A phenylalanine on a helix of holo-[acyl-carrier protein] synthase lay at the centre of this site, with hydrophobic neighbours on one side and a loop bearing aspartate and serine on the other.

Target sequence: MADGLQTVKNWILDRHPERDDIAPDLDLIENRLIDSLSFVEFVFLLEQESGTAIQMETLEVESIRTLGAIEQHFFKAPAEVQA

Starting antibody Fv: VH: QVQLVQSGAEVKKPGASVKVSCKGSGYTFSWYGTHWVRQAPGQRLEWIGEIFDLLGILKYNQKFKGRVTLTVDISASTAYMELSSLRSEDTAVYYCARLNVATHAWIWGQGTLVTVSS VL: DVVMTQSPLSLPVTPGEPASISCRSSQSLVESDGETYFNWYLQKPGQSPQLLIYGVSNRASGVPDRFSGSGSGTDFTLKISRVEAEDVGVYYCMQVSSYGSTFGQGTKVEIK

A model of the two together, with the target as the first chain:
């Protein structure tokens, strides 16, 4: 797991001491691990840890719904052109 | 600047419905939820519910379950609260509010007086 | 639901003297992130509530330093070190949580 992704995961876990872990496919929103109190802070943390500017107008909720989606959209390099 | 501007005062009869609007400006509307509260004359502030469409959040105070509907129109940057089967006890000023993420306090609309009388 | 209980409900004051309002919650307001989202508002007739104190003890912008907040867990206090005529109105405590938000009954502060 990328260091930035682990930081995001730990931030979520720190706010939810009833949980030991978060599976990559667990729905963070449906399970209230990201909620209206934490959402904007979560997005700022995600920008900081991924190095990705997040455009408010274009953020798709599915890109943040799971740790797997967060990894895919914010922590993986684009596919490289093969020589 | 962040502003929440509500629709004007309403006079309704018992059994009718009312729909109050709350237009947000000065921020990206879709990134914030909207809370609704009311205050009857001489009474405390009473939370009605919250809608945050992006996150799929729709919460109601159980007192109003089945009579209140919260919706949003993202393209109009407007939240709505509809209260049905009105009673005289529903006479109140209705407020919308949005979370200020820096303070975790609320930014309030100006209020909408709803009067329910025969 | 979290019940917020204020005392006193009516507080007649003399200008220049201190005032104190208490608010107690039915359960701890410390959230899982270690923060306490507890606020004080002043509501004047015909106006929306105006923020005085957020996060227990932080004065909102433009609020005079005669207002101070303190407390932890379930017990919170707003103090006005020297009441002025413009301080009259109804004071509300408020908690904000993931389970919803609730207010105290209000404390009416008025000049005697």
């Amino acid at each position: 797991m990328a260091d930035g992704l682990q930081t995001v995961k730990n931030w979520i876990l720190d706010r939810h001491p009833e949980r030991d872990d978060i599976a990559p496919d667990l729905d963070l929103i449906e399970n209230r691990l990201i909620d209206s109190l934490s959402f904007v802070e979560f997005v700022f943390l995600l920008e900081q840890e991924s190095g990705t500017a997040i455009q408010m107008e274009t953020l798709e909720v599915e890109s943040i719904r799971t740790l797997g989606a967060i990894e895919q959209h914010f922590f993986k390099a684009p596919a490289e052109v093969q020589a | 600047q962040v502003q929440l501007v509500q629709s004007g005062a309403e006079v309704k009869k018992p059994g009718a419905s009312v729909k109050v609007s709350c237009k947000g400006s000065g921020y990206t509307f879709s990134w914030y939820g909207t809370h609704w509260v009311r205050q009857a004359p001489g009474q405390r502030l009473e939370w009605i519910g919250e809608i945050f469409d992006l996150l799929g959040i729709l919460k109601y105070n159980q007192k109003f379950k089945g009579r209140v509907t919260l919706t949003v129109d993202i393209s109009a940057s407007t939240a709505y609260m509809e209260l049905s089967s009105l009673r005289s006890e529903d006479t109140a000023v209705y407020y919308c509010a949005r979370l200020n993420v820096a303070t975790h306090a609320w930014i309030w609309g100006q209020g909408t007086l709803v009067t329910v009388s025969s | 639901d979290v019940v917020m209980t204020q005392s006193p409900l009516s507080l007649p004051v003399t200008p220049g003297e201190p005032a104190s309002i208490s608010c107690r919650s039915s359960q701890s307001l410390v959230e899982s992130d270690g923060e306490t989202y507890f606020n004080w508002y002043l509501q004047k007739p015909g106006q929306s509530p105006q923020l005085l104190i957020y996060g227990v003890s932080n004065r909102a912008s433009g609020v005079p330093d005669r207002f101070s907040g303190s407390g932890s867990g379930t017990d919170f206090t707003l103090k006005i070190s020297r009441v002025e005529a413009e301080d009259v109105g109804v004071y509300y405590c408020m908690q904000v949580s993931s389970y919803g938000s609730t207010f105290g009954q209000g404390t009416k502060v008025e000049i005697k």

All structures were computed, and each effect described here reflects a model's assessment of the interface rather than a measurement. H: and L: mark the antibody's heavy and light chains, each numbered sequentially, and target residues have no prefix.

At the start, H:W31, H:F52, H:L54 and H:L55 surrounded that phenylalanine, F39. H:E50 hydrogen-bonded to S36, H:T28 rested against M56, and L:D33 formed a salt bridge with R15.

Trial 1 combined H:F52L and L:F38L, which were predicted to leave binding about the same. The smaller H:L52 kept the contact with S36 but lost F39, and H:W31 lost its hydrogen bond to the M56 backbone. Neither side chain at L:38 steadily touched the target. The starting design was kept.

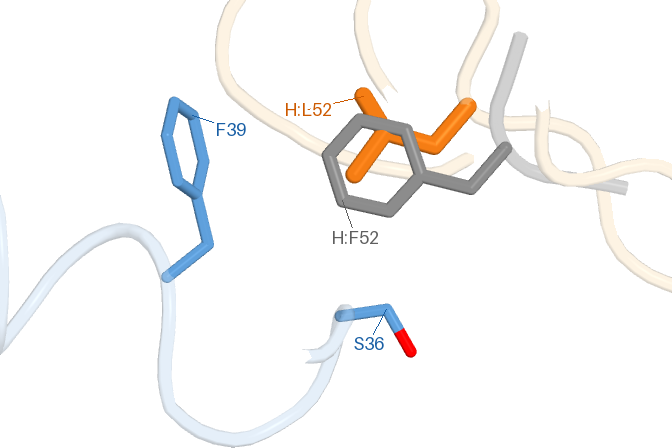
H:F52L beside S36 and F39, with the old side chain gray, the new one orange and target residues blue. Each close-up shows one of several predicted models, with close polar atoms joined by dashes; a bond that most other predictions lack is treated as absent in the text.

In trial 2, L:D33Y was predicted to improve binding. Tyrosine gave up the salt bridge but still lay against R15, while L:S32 traded its packing against R15 for a hydrogen bond to the D14 backbone. An aromatic ring may suit this arginine better than a charge that is costly to desolvate. This became the best design so far.

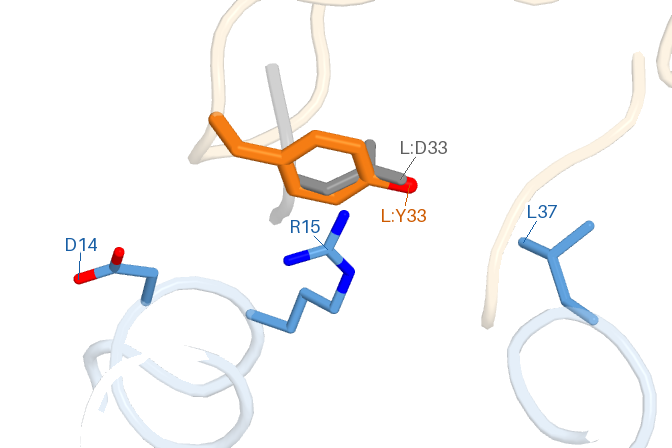
L:D33Y with D14, R15 and L37.

Trial 3 added H:G33A and L:Y99D, and the pair was predicted to stabilize the complex. Previously without steady contacts, these positions now grazed S36 and R32, respectively. H:V101 gained E41, while contacts elsewhere with L59, V61 and S36 were lost. These shifts do not clearly explain the gain. Both mutations were carried forward.

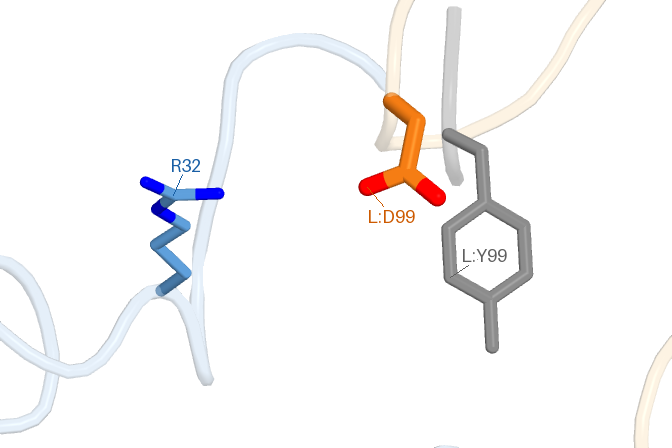
L:Y99D near R32.

Together, H:T28V, H:S30W and H:W31F were predicted to strengthen binding in trial 4. Valine reached E57 as well as M56. Where serine had only brushed M56, H:W30 lay against both residues and hydrogen-bonded to the M56 backbone. H:F31 kept F39, V43 and M56 and added L59. Elsewhere, H:L54 regained V61 and L:S98 hydrogen-bonded to D35. Fuller coverage of the M56 loop probably helped, though no single mutation can be credited. All three entered the best design so far.

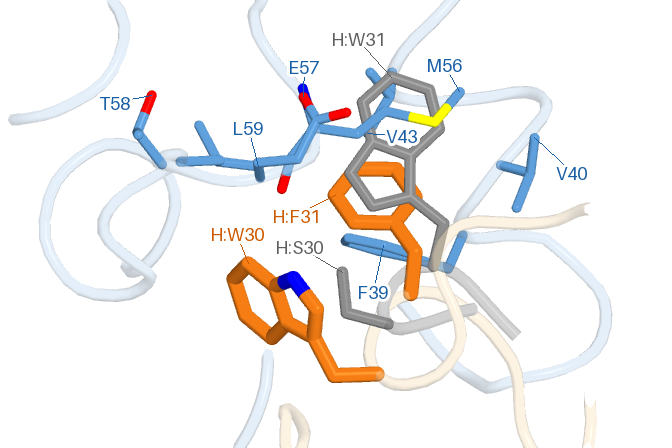
H:W31F and H:S30W with F39, V43 and the loop from M56 to L59.

Trial 5 paired H:W30T with L:Y33N and was predicted to weaken binding greatly. Threonine only skimmed M56, losing the backbone hydrogen bond and E57, whereas asparagine still touched R15. The uncovered loop is a plausible cause, but either ring's removal could have mattered. Neither mutation was kept.

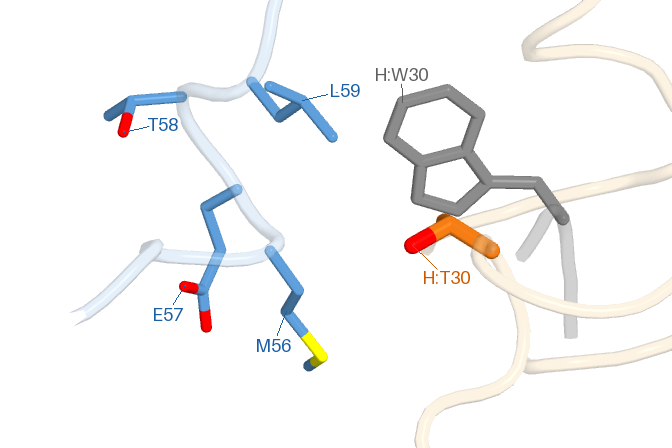
H:W30T beside M56, E57, T58 and L59.

Trial 6 restored two starting residues through H:V28T and L:Y33D, a change predicted to impair binding. Threonine held M56 but lost E57, and aspartate hardly reached R15, without recovering its salt bridge. Thinner contact at both edges of the site may explain the result. H:V28 and L:Y33 stayed.

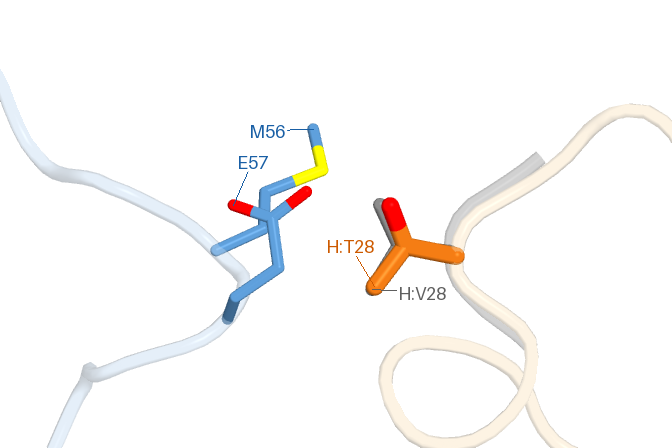
H:V28T next to M56 and E57.

H:F31T, H:E50L and L:Y33R, in trial 7, were predicted to destabilize the complex severely. Threonine retained F39 but lost V43, M56 and L59. Leucine could not replace the glutamate's hydrogen bond to S36, and arginine put a positive charge beside R15. Each could have contributed, and all were discarded.

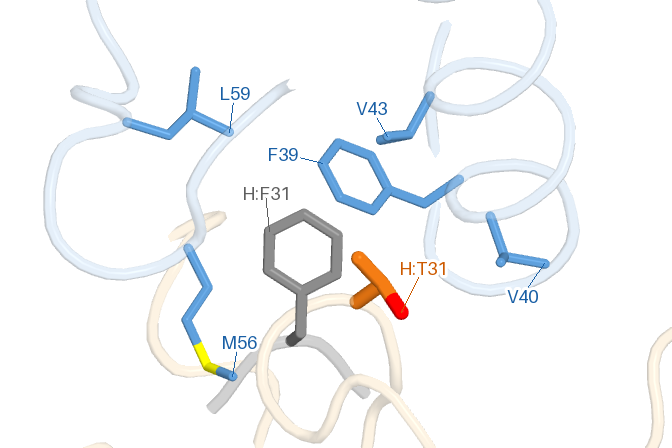
H:F31T among F39, V40, V43, M56 and L59.

Trial 8 introduced H:F31D and H:Y32L, which were predicted to impair binding sharply. Aspartate made no steady contact with the hydrophobic patch that phenylalanine had covered, and H:W30 lost its hydrogen bond to M56. H:L32 kept V40 and added F39. A carboxylate probably suits this nonpolar surface poorly, and the pair was dropped.

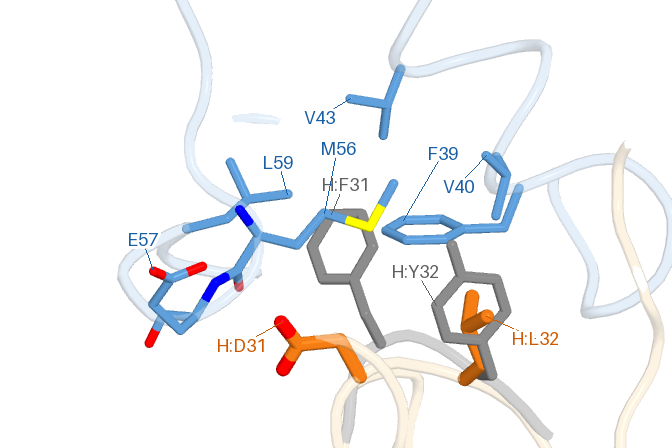
H:F31D and H:Y32L with F39, V40, V43, M56 and L59.

In trial 9, H:E50N with H:L54G was predicted to weaken binding substantially. The shorter asparagine made only glancing contact with S36, without the hydrogen bond. Glycine, having no side chain, lost F39 and scarcely met V61. The polar and hydrophobic losses may both have counted, and the best design so far was unchanged.

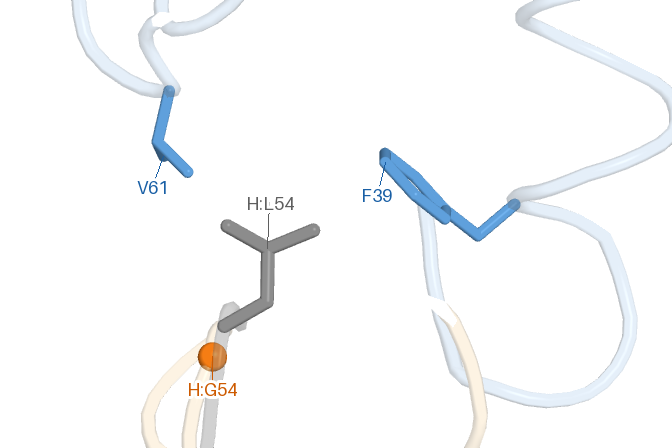
H:L54G near F39 and V61.

Trial 10 brought H:E50T, H:L54F and L:Y37H together and was predicted to destabilize the complex. Threonine lost the S36 hydrogen bond, and histidine lost the tyrosine's contact with target L37. Phenylalanine added L59 and E60 to F39 and V61, and L:D99 formed a salt bridge with R32. The new contacts apparently did not offset the losses, and the set was left behind.

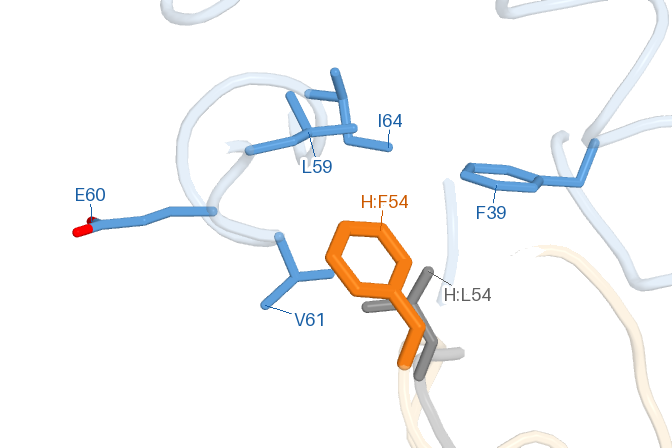
H:L54F with F39, L59, E60, V61 and I64.

The mutations of trial 11, H:L54V, H:V101Y and H:H104N, were predicted to impair binding greatly. H:V54 lost V61 and H:N104 lost target L37. H:Y101 kept V40, exchanged E41 for L37 and hydrogen-bonded to the S36 backbone. Farther away, H:V28 left the M56 loop and H:W30 lost its hydrogen bond, suggesting that the antibody had shifted. None was retained.

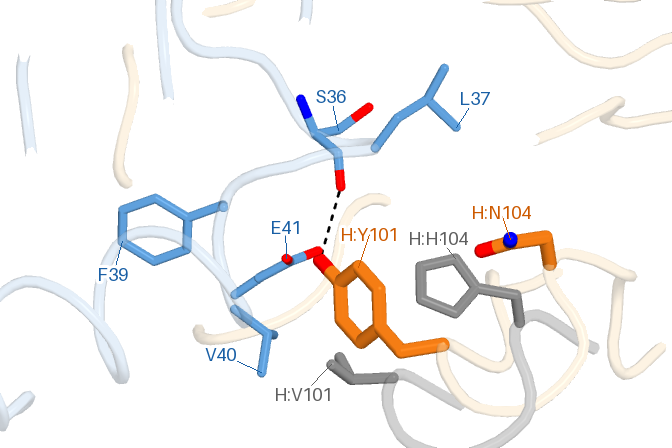
H:V101Y and H:H104N with target S36, L37, F39, V40 and E41.

Trial 12 tested H:V101L alone, and it was predicted to weaken binding. Valine had touched V40 and E41, whereas leucine touched only V40. The compact, beta-branched valine seemed to fit this helix surface better, and it remained.

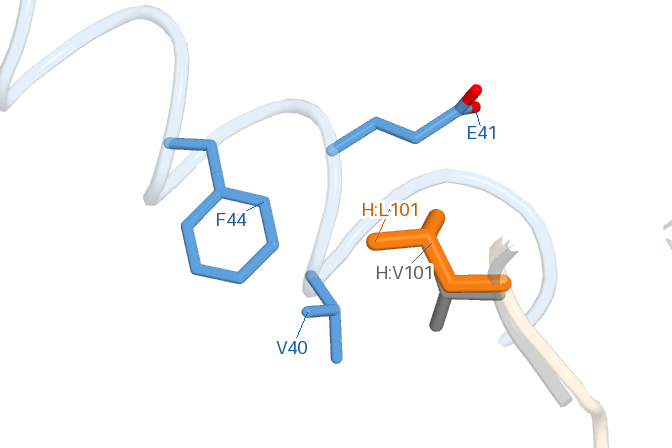
H:V101L beside V40, E41 and F44.

In trial 13, H:V28I, H:F52M and L:Y33D were predicted to destabilize the complex. Isoleucine and methionine preserved their predecessors' contacts, while aspartate replaced the ring's packing against R15 with a salt bridge. The hydrogen bonds from H:W30 to M56 and from L:S98 to D35 disappeared, so the cost may have been partly indirect. The best design so far stood.

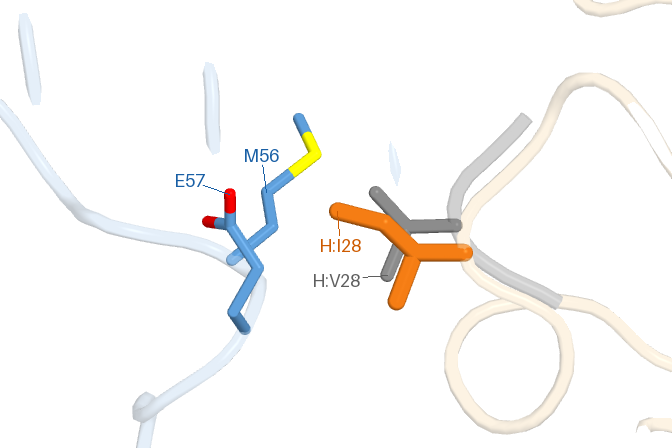
H:V28I alongside M56 and E57.

H:V28N, on its own in trial 14, was predicted to impair binding. Asparagine stayed against M56, but both it and H:W30 lost E57. Valine may therefore help to seat the nearby tryptophan as well as making its own contacts. The mutation was not adopted.

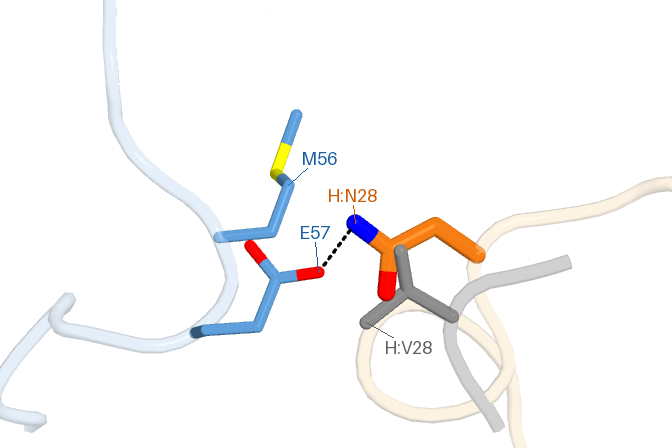
H:V28N with M56 and E57.

Trial 15 combined H:A33T, H:L55M and H:I57D, which were predicted to weaken binding drastically. The model could not place this antibody reliably, so its contacts are unknown. Previously, H:A33 had grazed S36, H:L55 had lain against I29, I34, D35 and F39, and H:I57 had touched D35. Repulsion between the new aspartate and D35 is possible but speculative. These mutations were rejected.

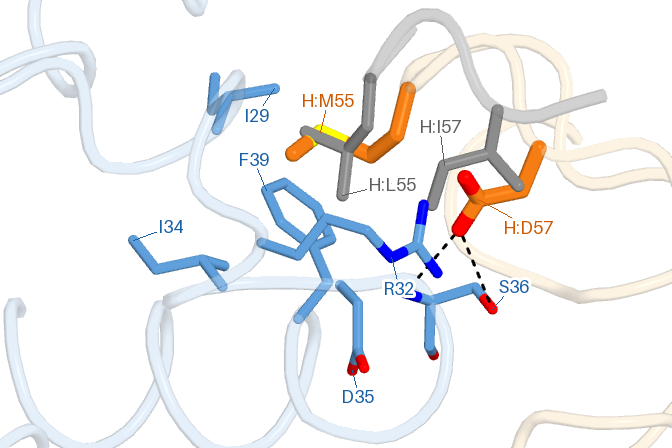
H:L55M and H:I57D with I29, R32, I34, D35, S36 and F39.

The overall best design came from trial 4 and was predicted to bind far better than the start. It carried H:T28V, H:S30W, H:W31F, H:G33A, L:D33Y and L:Y99D.

Final sequence: VH: QVQLVQSGAEVKKPGASVKVSCKGSGYVFWFYATHWVRQAPGQRLEWIGEIFDLLGILKYNQKFKGRVTLTVDISASTAYMELSSLRSEDTAVYYCARLNVATHAWIWGQGTLVTVSS VL: DVVMTQSPLSLPVTPGEPASISCRSSQSLVESYGETYFNWYLQKPGQSPQLLIYGVSNRASGVPDRFSGSGSGTDFTLKISRVEAEDVGVYYCMQVSSDGSTFGQGTKVEIK

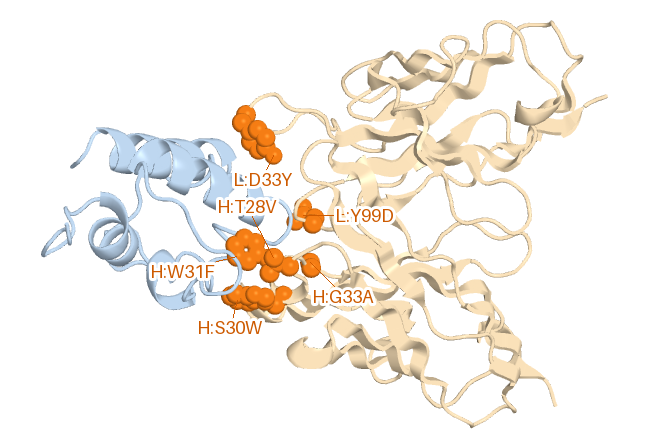
The final complex, with the target pale blue, the antibody pale orange and side chains that differ from the start as orange spheres.

For this target, the predictions favored hydrophobic coverage of F39 and the M56 loop, with valine at H:28, tryptophan at H:30, phenylalanine at H:31 and leucines at H:54 and H:55. Around that core, the favored design had H:E50 accepting a hydrogen bond from S36, a compact valine at H:101 against V40 and E41, the rings of H:H104 and L:Y37 against target L37, and tyrosine at L:33 against R15. Single mutations supported the choices at H:28, H:101 and L:33, while the rest were inferred from combinations.

The predictions disfavored asparagine at H:28, leucine at H:101 and aspartate at L:33, even when it formed a salt bridge. Less directly, they argued against small polar residues at H:30 and H:31, shortening H:54, giving up the S36 hydrogen bond, and placing like charges beside R15 or D35.